# Reading the interface of a minibinder for a spore coat protein U/FanG domain

The target, a Spore coat protein U/FanG domain-containing protein from Deinococcus indicus: MSHQNPADPVFIWNAVTGARPAPRHTESQVALPDRNGRTASASGGLMKQFLTTALLLSGSALAATSTGTLTINATVNASCTLASSTLNLGNYNFVSGSAGTANLAVTCNVPTLFTVSADQGKNYSGGLRMKHTSLDQYLNYTMVTTPVGFSTGAVPLGGDFSTNVAVLVTATGAQVASAGNYSDVVTLTLEY

The starting binder, 92 residues long: MDFEDDPGRFYDPEAYDRYIREIVELFERLLEAASESKNVGPVDAFVRALQEDFDDVLDARDSYSPEKLERIFRISLTTLRQLLEDAESEQQ

Backbone model:
Amino acid sequence: MSHQNPADPVFIWNAVTGARPAPRHTESQVALPDRNGRTASASGGLMKQFLTTALLLSGSALAATSTGTLTINATVNASCTLASSTLNLGNYNFVSGSAGTANLAVTCNVPTLFTVSADQGKNYSGGLRMKHTSLDQYLNYTMVTTPVGFSTGAVPLGGDFSTNVAVLVTATGAQVASAGNYSDVVTLTLEY
Amino acid sequence: MDFEDDPGRFYDPEAYDRYIREIVELFERLLEAASESKNVGPVDAFVRALQEDFDDVLDARDSYSPEKLERIFRISLTTLRQLLEDAESEQQ
Repeated sequence: MSHQNPADPVFIWNAVTGARPAPRHTESQVALPDRNGRTASASGGLMKQFLTTALLLSGSALAATSTGTLTINATVNASCTLASSTLNLGNYNFVSGSAGTANLAVTCNVPTLFTVSADQGKNYSGGLRMKHTSLDQYLNYTMVTTPVGFSTGAVPLGGDFSTNVAVLVTATGAQVASAGNYSDVVTLTLEY
Repeated sequence: MDFEDDPGRFYDPEAYDRYIREIVELFERLLEAASESKNVGPVDAFVRALQEDFDDVLDARDSYSPEKLERIFRISLTTLRQLLEDAESEQQ
């Protein structure tokens, strides 16, 4: 024989990252027995019960009825909104460069698994670039987003389901750039 | 449609395990590279966001089609490889 206990990849992920598994909400639906507080009183009123039963039986009426079914269908489509944000990298250091991380809120009407993509900004030339406000000068940067997300929210009753897209922007060191302010605009797209 | 002779078997179980192991390997390298970054604060914040996103995806894995999960894993691997390349370039 070989019976193997194959390592669960999710268990390996949790062990490596120190992530704790999401708590499982298993509710035990135990039907508690109702306390039957009825006390039966046995009395010899048979003639009264017989008359009452006869009156109920004599009230029967027959009517023709007809039934049909209506199948009703509806569809709820996922709809998500990605918030806009501004990320300030601060002062550019020639040795270390500059970097920053932004979080952009994603809000969905239902729990939604999405992927994230980005365009090339407004100043692309062989790579992503920020442009000086008044000069024809550029600062190269790289950008990466969290590639996927799942808008679970904490408790979704009557509320939206949310998460964040994280964005890391890095302007690498050793760039010769004129003093001043630099900027770029990148459009992010959710696909779901 | 009851024609699916197991449409969940588009996704090879060995492929699923291989994707997760590769993601784990790259993530281990990323955690080490992040601790050595010249911009440790922002890089660490981003890596934690990645961890939270992967936790959520893995927790919900049984709720989605194998095809959607495979696409997510491929995109995730591409992101991790790019991030590692950027980190290695920074260390030069």

The site combines target strands and loops, including Ser96 to Thr101, Leu113, Val144 to Phe150, and Thr163 to Leu168. It is rich in threonines and nonpolar side chains. The starting binder meets it with helices 2 and 3 and adjoining loops, while helix 1 lies against the target's N-terminal stretch around Trp13.

Nothing here was measured: all structures and effects on binding are a model's predictions. Each mutant is made from the working design, the best binder so far, and compared with it.

## Asn39→Met/Asp55→Phe/Ile72→Asp

What happens when two polar positions turn nonpolar and an isoleucine turns acidic? Binding is predicted to diminish sharply. Met39 lies along target Gly97 to Ala99 but lacks Asn39's hydrogen bond to the backbone of target Ser96. Phe55 gives up Asp55's hydrogen bond to target Trp13 and finds no lasting partner. Asp72 loses target Leu113 and puts a charge against target Val148, probably a poor match. Any of these could contribute.

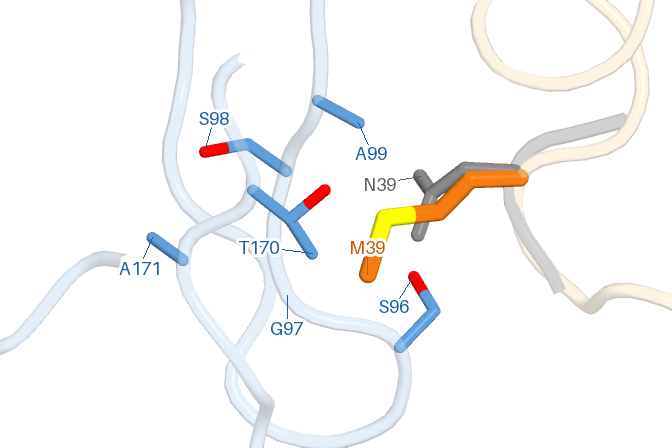
Asn39→Met near target Ser96 to Ala99 and Thr170, with the old side chain gray, the new one orange and target residues blue. The close-ups each come from a single predicted structure, whose polar contacts are dashed; some don't hold up in repeat predictions, and the text doesn't count them.

## Phe54→Tyr/Ser76→His

How does the binder fare with an added hydroxyl on helix 2 and a ring on helix 3? The pair is expected to help, and this mutant becomes the working design. Ser76 only grazes target Pro147 and Val148, whereas His76 rests against Val148. Binder Ile75 also picks up that valine, as binder Ile72 lets it go. Tyr54 loses Phe54's contact with target Trp13, so histidine's longer reach is a plausible explanation, though neither edit is tested alone.

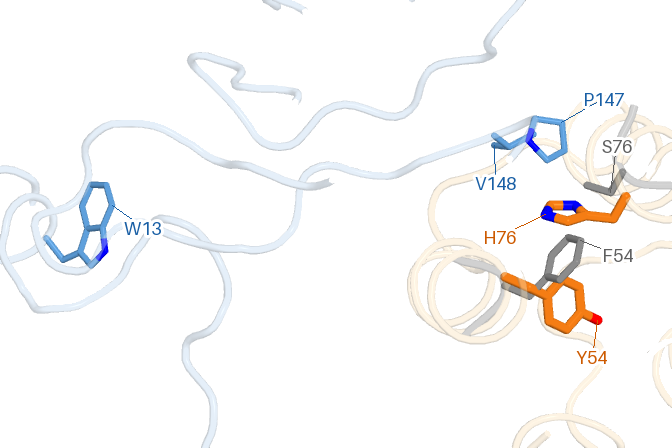
Ser76→His and Phe54→Tyr with target Trp13, Pro147 and Val148.

## Ala49→His/Asp53→Thr

What do histidine and threonine do in the middle of helix 2? They are expected to hurt badly. In the working design, Ala49 sits just within reach of target Thr146 and Ala166, and Asp53 hydrogen-bonds to that threonine. The mutant cannot be placed reliably on the target, so crowding by histidine and loss of the bond are only possible causes.

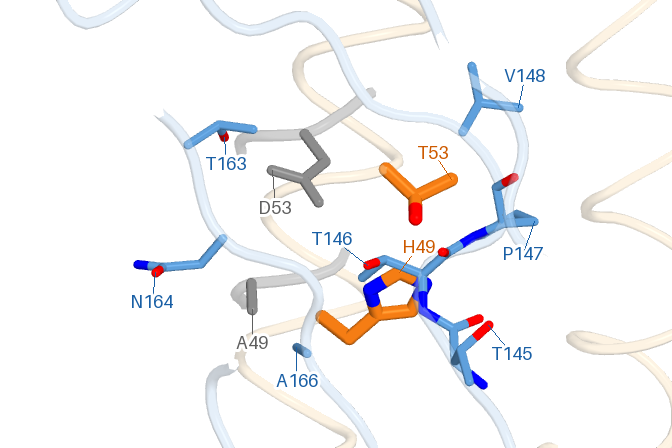
Ala49→His/Asp53→Thr, overlaid on the working design's pose, near target Thr146, Asn164 and Ala166.

## Pro42→Val/Tyr64→Ala

What follows from trading a proline for valine and a loop tyrosine for alanine? The model predicts greatly diminished binding. Binder Pro42 fits against target Ala99 and Gly100 and makes a backbone hydrogen bond to target Thr101, while binder Tyr64 covers target Leu113. No dependable complex emerges, perhaps because two separate patches are disturbed at once.

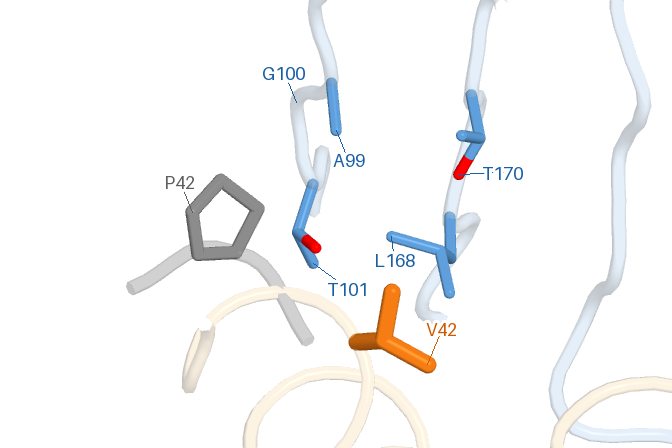
Pro42→Val, overlaid on the working design's pose, beside target Ala99, Gly100 and Thr101.

## Asp17→Ala/Pro42→Val/Ile72→Ala

And if Val42 comes with alanines on helices 1 and 3? This combination is expected to hurt considerably. Val42 keeps proline's contacts with target Ala99 and Gly100, but the backbone bond to target Thr101 disappears. Binder Phe46 also loses that threonine, and binder Val43 loses target Leu168. Position 72 exchanges target Leu113 for Val148, while position 17 has no stable contact before or after.

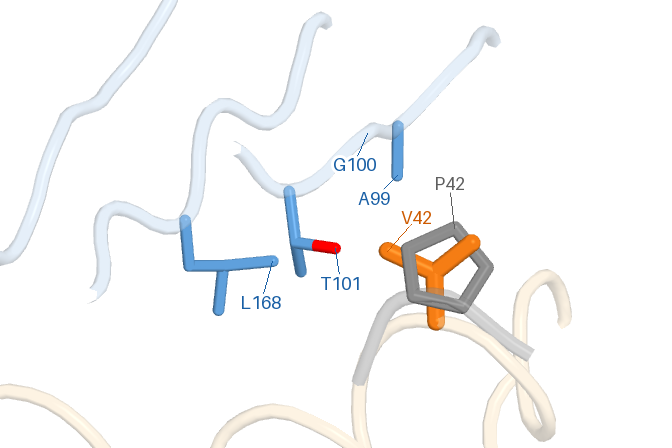
Pro42→Val with target Ala99, Gly100, Thr101 and Leu168.

## Pro42→Val/Leu50→Ala

How does Val42 combine with a shorter side chain at position 50? Together they are predicted to diminish binding severely. Binder Leu50 leans on target Thr146, two helical turns from where Pro42 meets target Ala99 to Thr101. Alanine may leave a gap there, although the mutant's placement is too uncertain to show it.

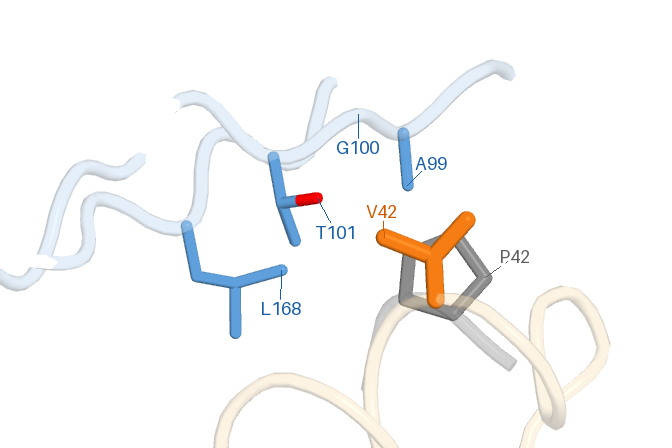
Pro42→Val alongside target Ala99 to Thr101 and Leu168.

## Asn39→Leu/Phe46→Trp

What is the effect of a nonpolar loop residue and a larger aromatic ring? Predicted binding diminishes steeply. Binder Phe46 nestles among target Thr101, Val144 to Thr146, and Ala166 to Leu168, a space that may be too tight for tryptophan. Leucine's side chain cannot reproduce Asn39's hydrogen bond to target Ser96. With no trustworthy bound structure, both explanations remain inferences.

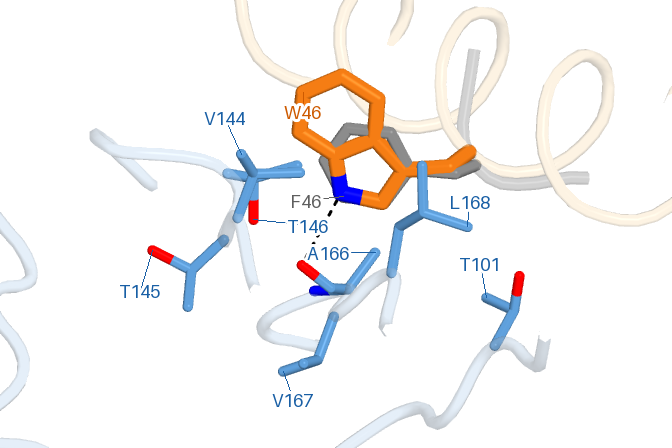
Phe46→Trp among target Thr101, Val144 to Thr146, and Ala166 to Leu168.

## Pro42→Val/Ile72→Trp/Gln82→Ile

What if Val42 is paired with tryptophan and isoleucine on helix 3? The set is expected to hurt a great deal. The binder shifts on the target, Trp72 meets target Val148 instead of Leu113, and Ile82 gains only a glancing touch on target Val144. Val42 again lacks the bond to target Thr101, and binder Val43 and Phe46 again lose target Leu168 and Thr101, respectively. Valine has a backbone carbonyl just as proline does, so the recurring loss suggests that proline's rigid ring holds this stretch in position.

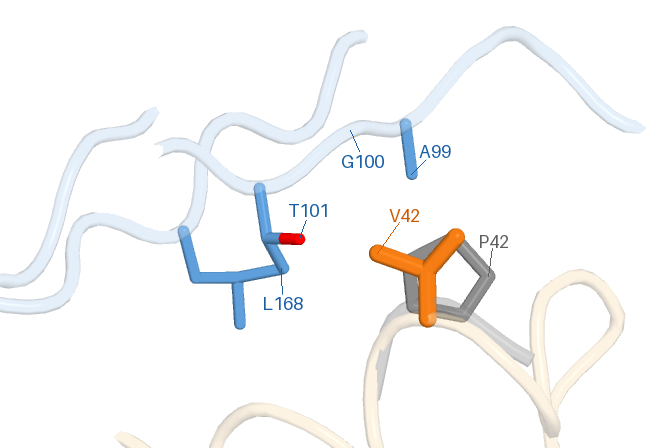
Pro42→Val near target Ala99 to Thr101 and Leu168, with the earlier binder overlaid on the new pose.

## Asp56→Arg/Gln82→Glu/Ala87→Leu

How does a charge reversal on helix 2 play out alongside two edits on helix 3? It is predicted to boost binding, and all three edits enter the working design. Asp56 merely brushes target Phe150 and Thr152, whereas Arg56 hydrogen-bonds to target Thr163. Arginine is a long hydrogen-bond donor, well suited to reaching a threonine. Positions 82 and 87 have no lasting target contact in either form, and binder Leu83 loosens from target Val144. The new bond is thus the likeliest cause, though it is not isolated.

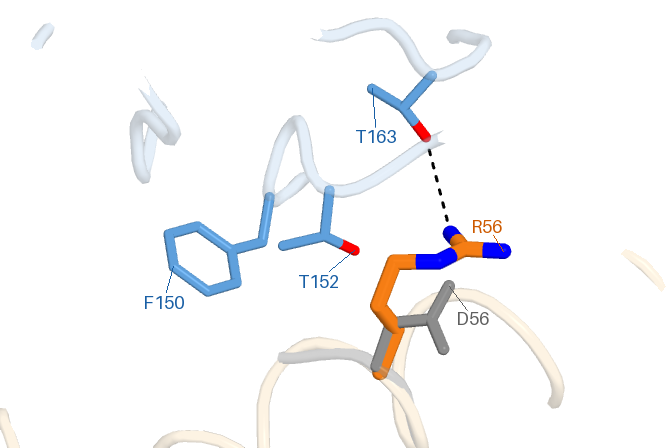
Asp56→Arg with target Phe150, Thr152 and Thr163.

## Phe46→Lys/Leu50→Tyr/Glu90→Asp

What comes of lysine and tyrosine on helix 2, with a shorter acid near the C-terminus? These edits are expected to hurt heavily. The model finds no convincing way to seat the mutant. Lysine would bring a charge into Phe46's largely nonpolar surroundings, which is probably costly, and tyrosine would need more room than Leu50 at target Thr146. Binder Glu90 has no firm contact to lose.

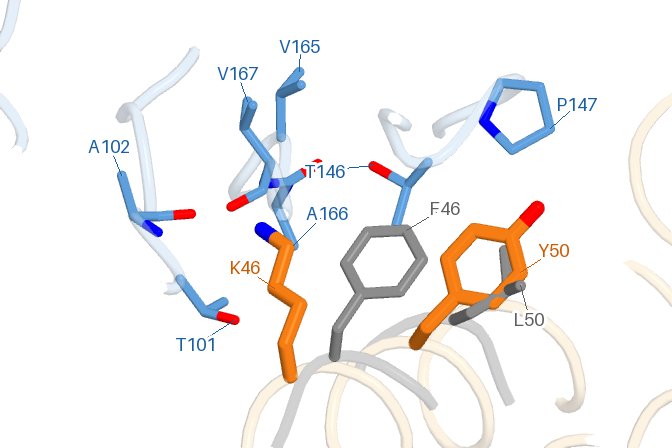
Phe46→Lys/Leu50→Tyr, overlaid on the working design's pose, near target Thr101, Thr146, Pro147 and Ala166.

## Phe46→Ile/Asp53→Ala/Arg71→Ala

Suppose position 46 stays nonpolar while two charged residues become alanine: what then? Binding is predicted to diminish greatly. Isoleucine branches close to the backbone and may not fill the space of a flat ring. The alanines also trim binder Asp53, which rests on target Thr146, and binder Arg71, which skims target Thr115 and Glu191. The mutant's own contacts are unresolved.

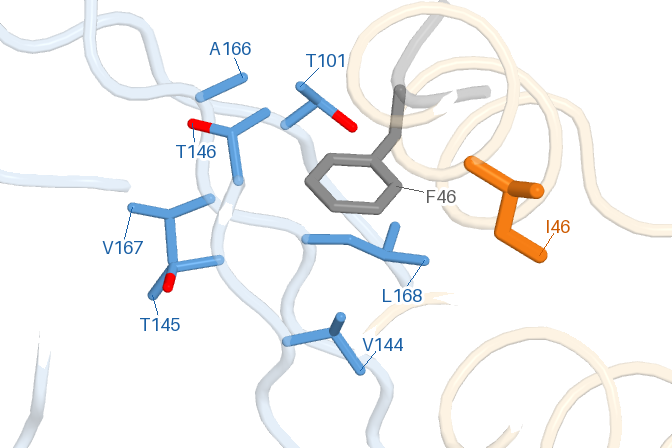
Phe46→Ile, overlaid on the working design's pose, among target Thr101, Val144, Thr146 and Leu168.

## Phe46→Ile/Leu50→Phe/Leu83→Met

What happens when the phenyl ring moves one turn along helix 2 and methionine enters helix 3? The rearrangement is expected to hurt severely. Binder Leu83 has only marginal contact with target Val144 and Leu168, while Phe46 and Leu50 both press on target Thr146. All the replacements are hydrophobic, yet no reliable complex results, suggesting that shape matters too.

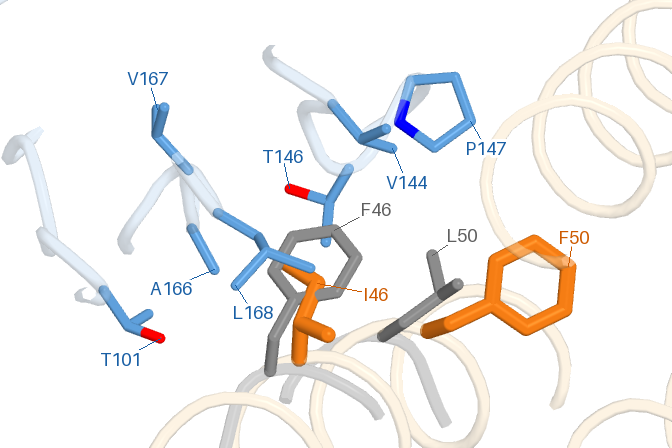
Phe46→Ile/Leu50→Phe with target Val144, Thr146, Pro147 and Leu168.

## Phe46→His/Leu50→Val/Asp86→Ser

How does a polar ring fare at position 46, with smaller residues at 50 and 86? The prediction is for much diminished binding. Histidine may be too small and polar for Phe46's place by target Val144 and Leu168, and valine may fall short of target Thr146. Binder Asp86 hardly reaches target Thr142 to begin with. The mutant has no well-defined position against which to check these ideas.

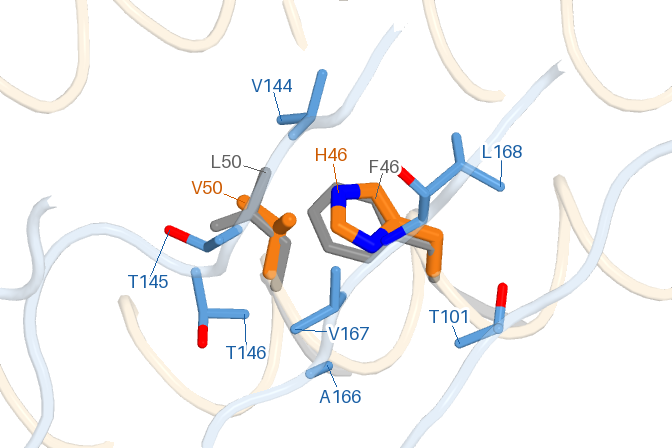
Phe46→His/Leu50→Val, overlaid on the working design's pose, near target Thr101, Val144, Thr146 and Leu168.

## Val43→Ala/Arg56→Met

What results from trimming a valine and replacing arginine with a long, uncharged side chain? The pair is expected to hurt. Ala43 keeps only a trace of Val43's contact with target Leu168. Met56 comes near target Phe150, Thr152 and Thr163 without arginine's hydrogen bond, and binder Phe46 loses target Thr101. This fits a useful role for Arg56, but either edit could be responsible.

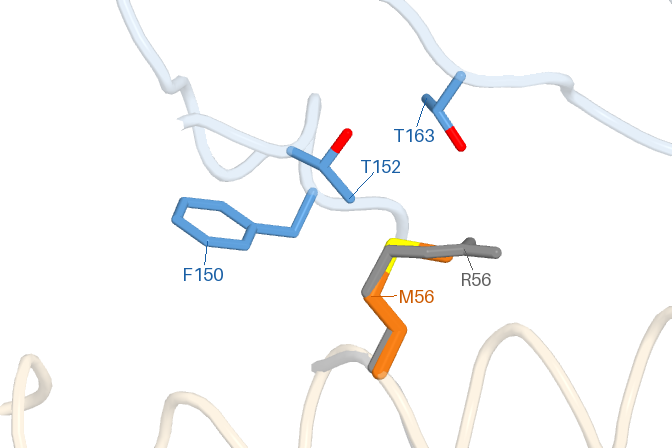
Arg56→Met beside target Phe150, Thr152 and Thr163.

## Phe46→Leu/Leu50→Phe

What if phenylalanine and leucine trade places? The swap is predicted to diminish binding, though less than the earlier mutants at position 46. Leu46 retains target Val144 and Ala166 to Leu168 but loses target Thr101, Thr145 and Thr146. Phe50 keeps target Thr146 and adds Pro147, and binder Ala45 now meets target Thr101. These gains apparently do not make up for the ring's broader coverage at 46.

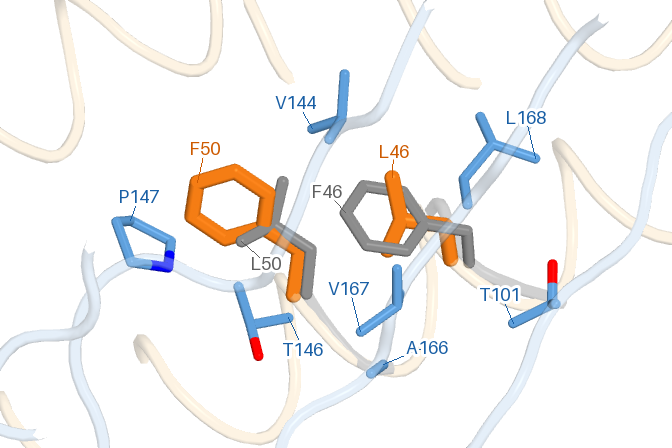
Phe46→Leu/Leu50→Phe with target Thr101, Val144, Thr146, Pro147 and Leu168.

## The resulting design and what the target favors

The best design carries Phe54→Tyr/Asp56→Arg/Ser76→His/Gln82→Glu/Ala87→Leu, which together are predicted to boost binding greatly over the start.

Its sequence: MDFEDDPGRFYDPEAYDRYIREIVELFERLLEAASESKNVGPVDAFVRALQEDYDRVLDARDSYSPEKLERIFRIHLTTLRELLEDLESEQQ

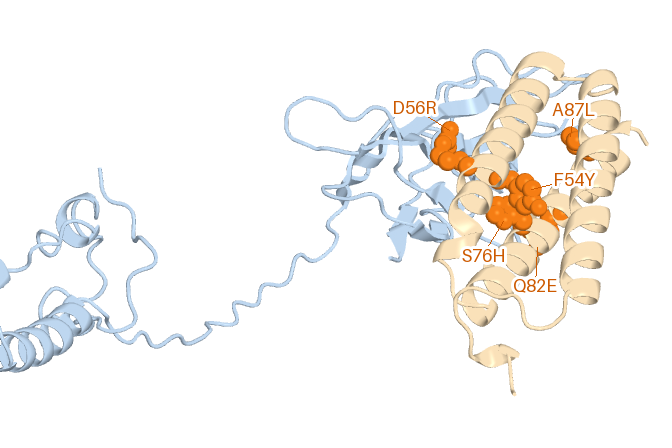
The whole final complex, with the target pale blue, the binder pale orange and side chains that differ from the start as orange spheres.

The final interface is confidently modelled and no longer includes helix 1 or the target's N-terminal stretch. At its center, the predictions favor phenylalanine at binder position 46, flanked by nonpolar Val43 on target Leu168 and by Leu50 and Asp53 on target Thr146. At one end, they favor a hydrogen-bonding Asn39 for the backbone of target Ser96 and a rigid Pro42 against target Ala99 to Thr101.

Elsewhere, they favor a long donor, Arg56, for target Thr163, and enough bulk at binder Ile75, His76 and Thr79 to cover target Pro147 and Val148. Binder Val57, Tyr64 and Lys68 offer nonpolar surface to target Leu113, as binder Ala60 does to target Phe150.

The predictions argue against replacing binder Phe46 or Leu50, putting valine at 42, enlarging Ala49, shrinking Val43, changing Asp53 or Ile72, and removing the hydrogen-bonding groups at 39 or 56. Because every mutant combines edits, these preferences are inferences, best supported where the pattern recurs, as at Pro42 and Phe46.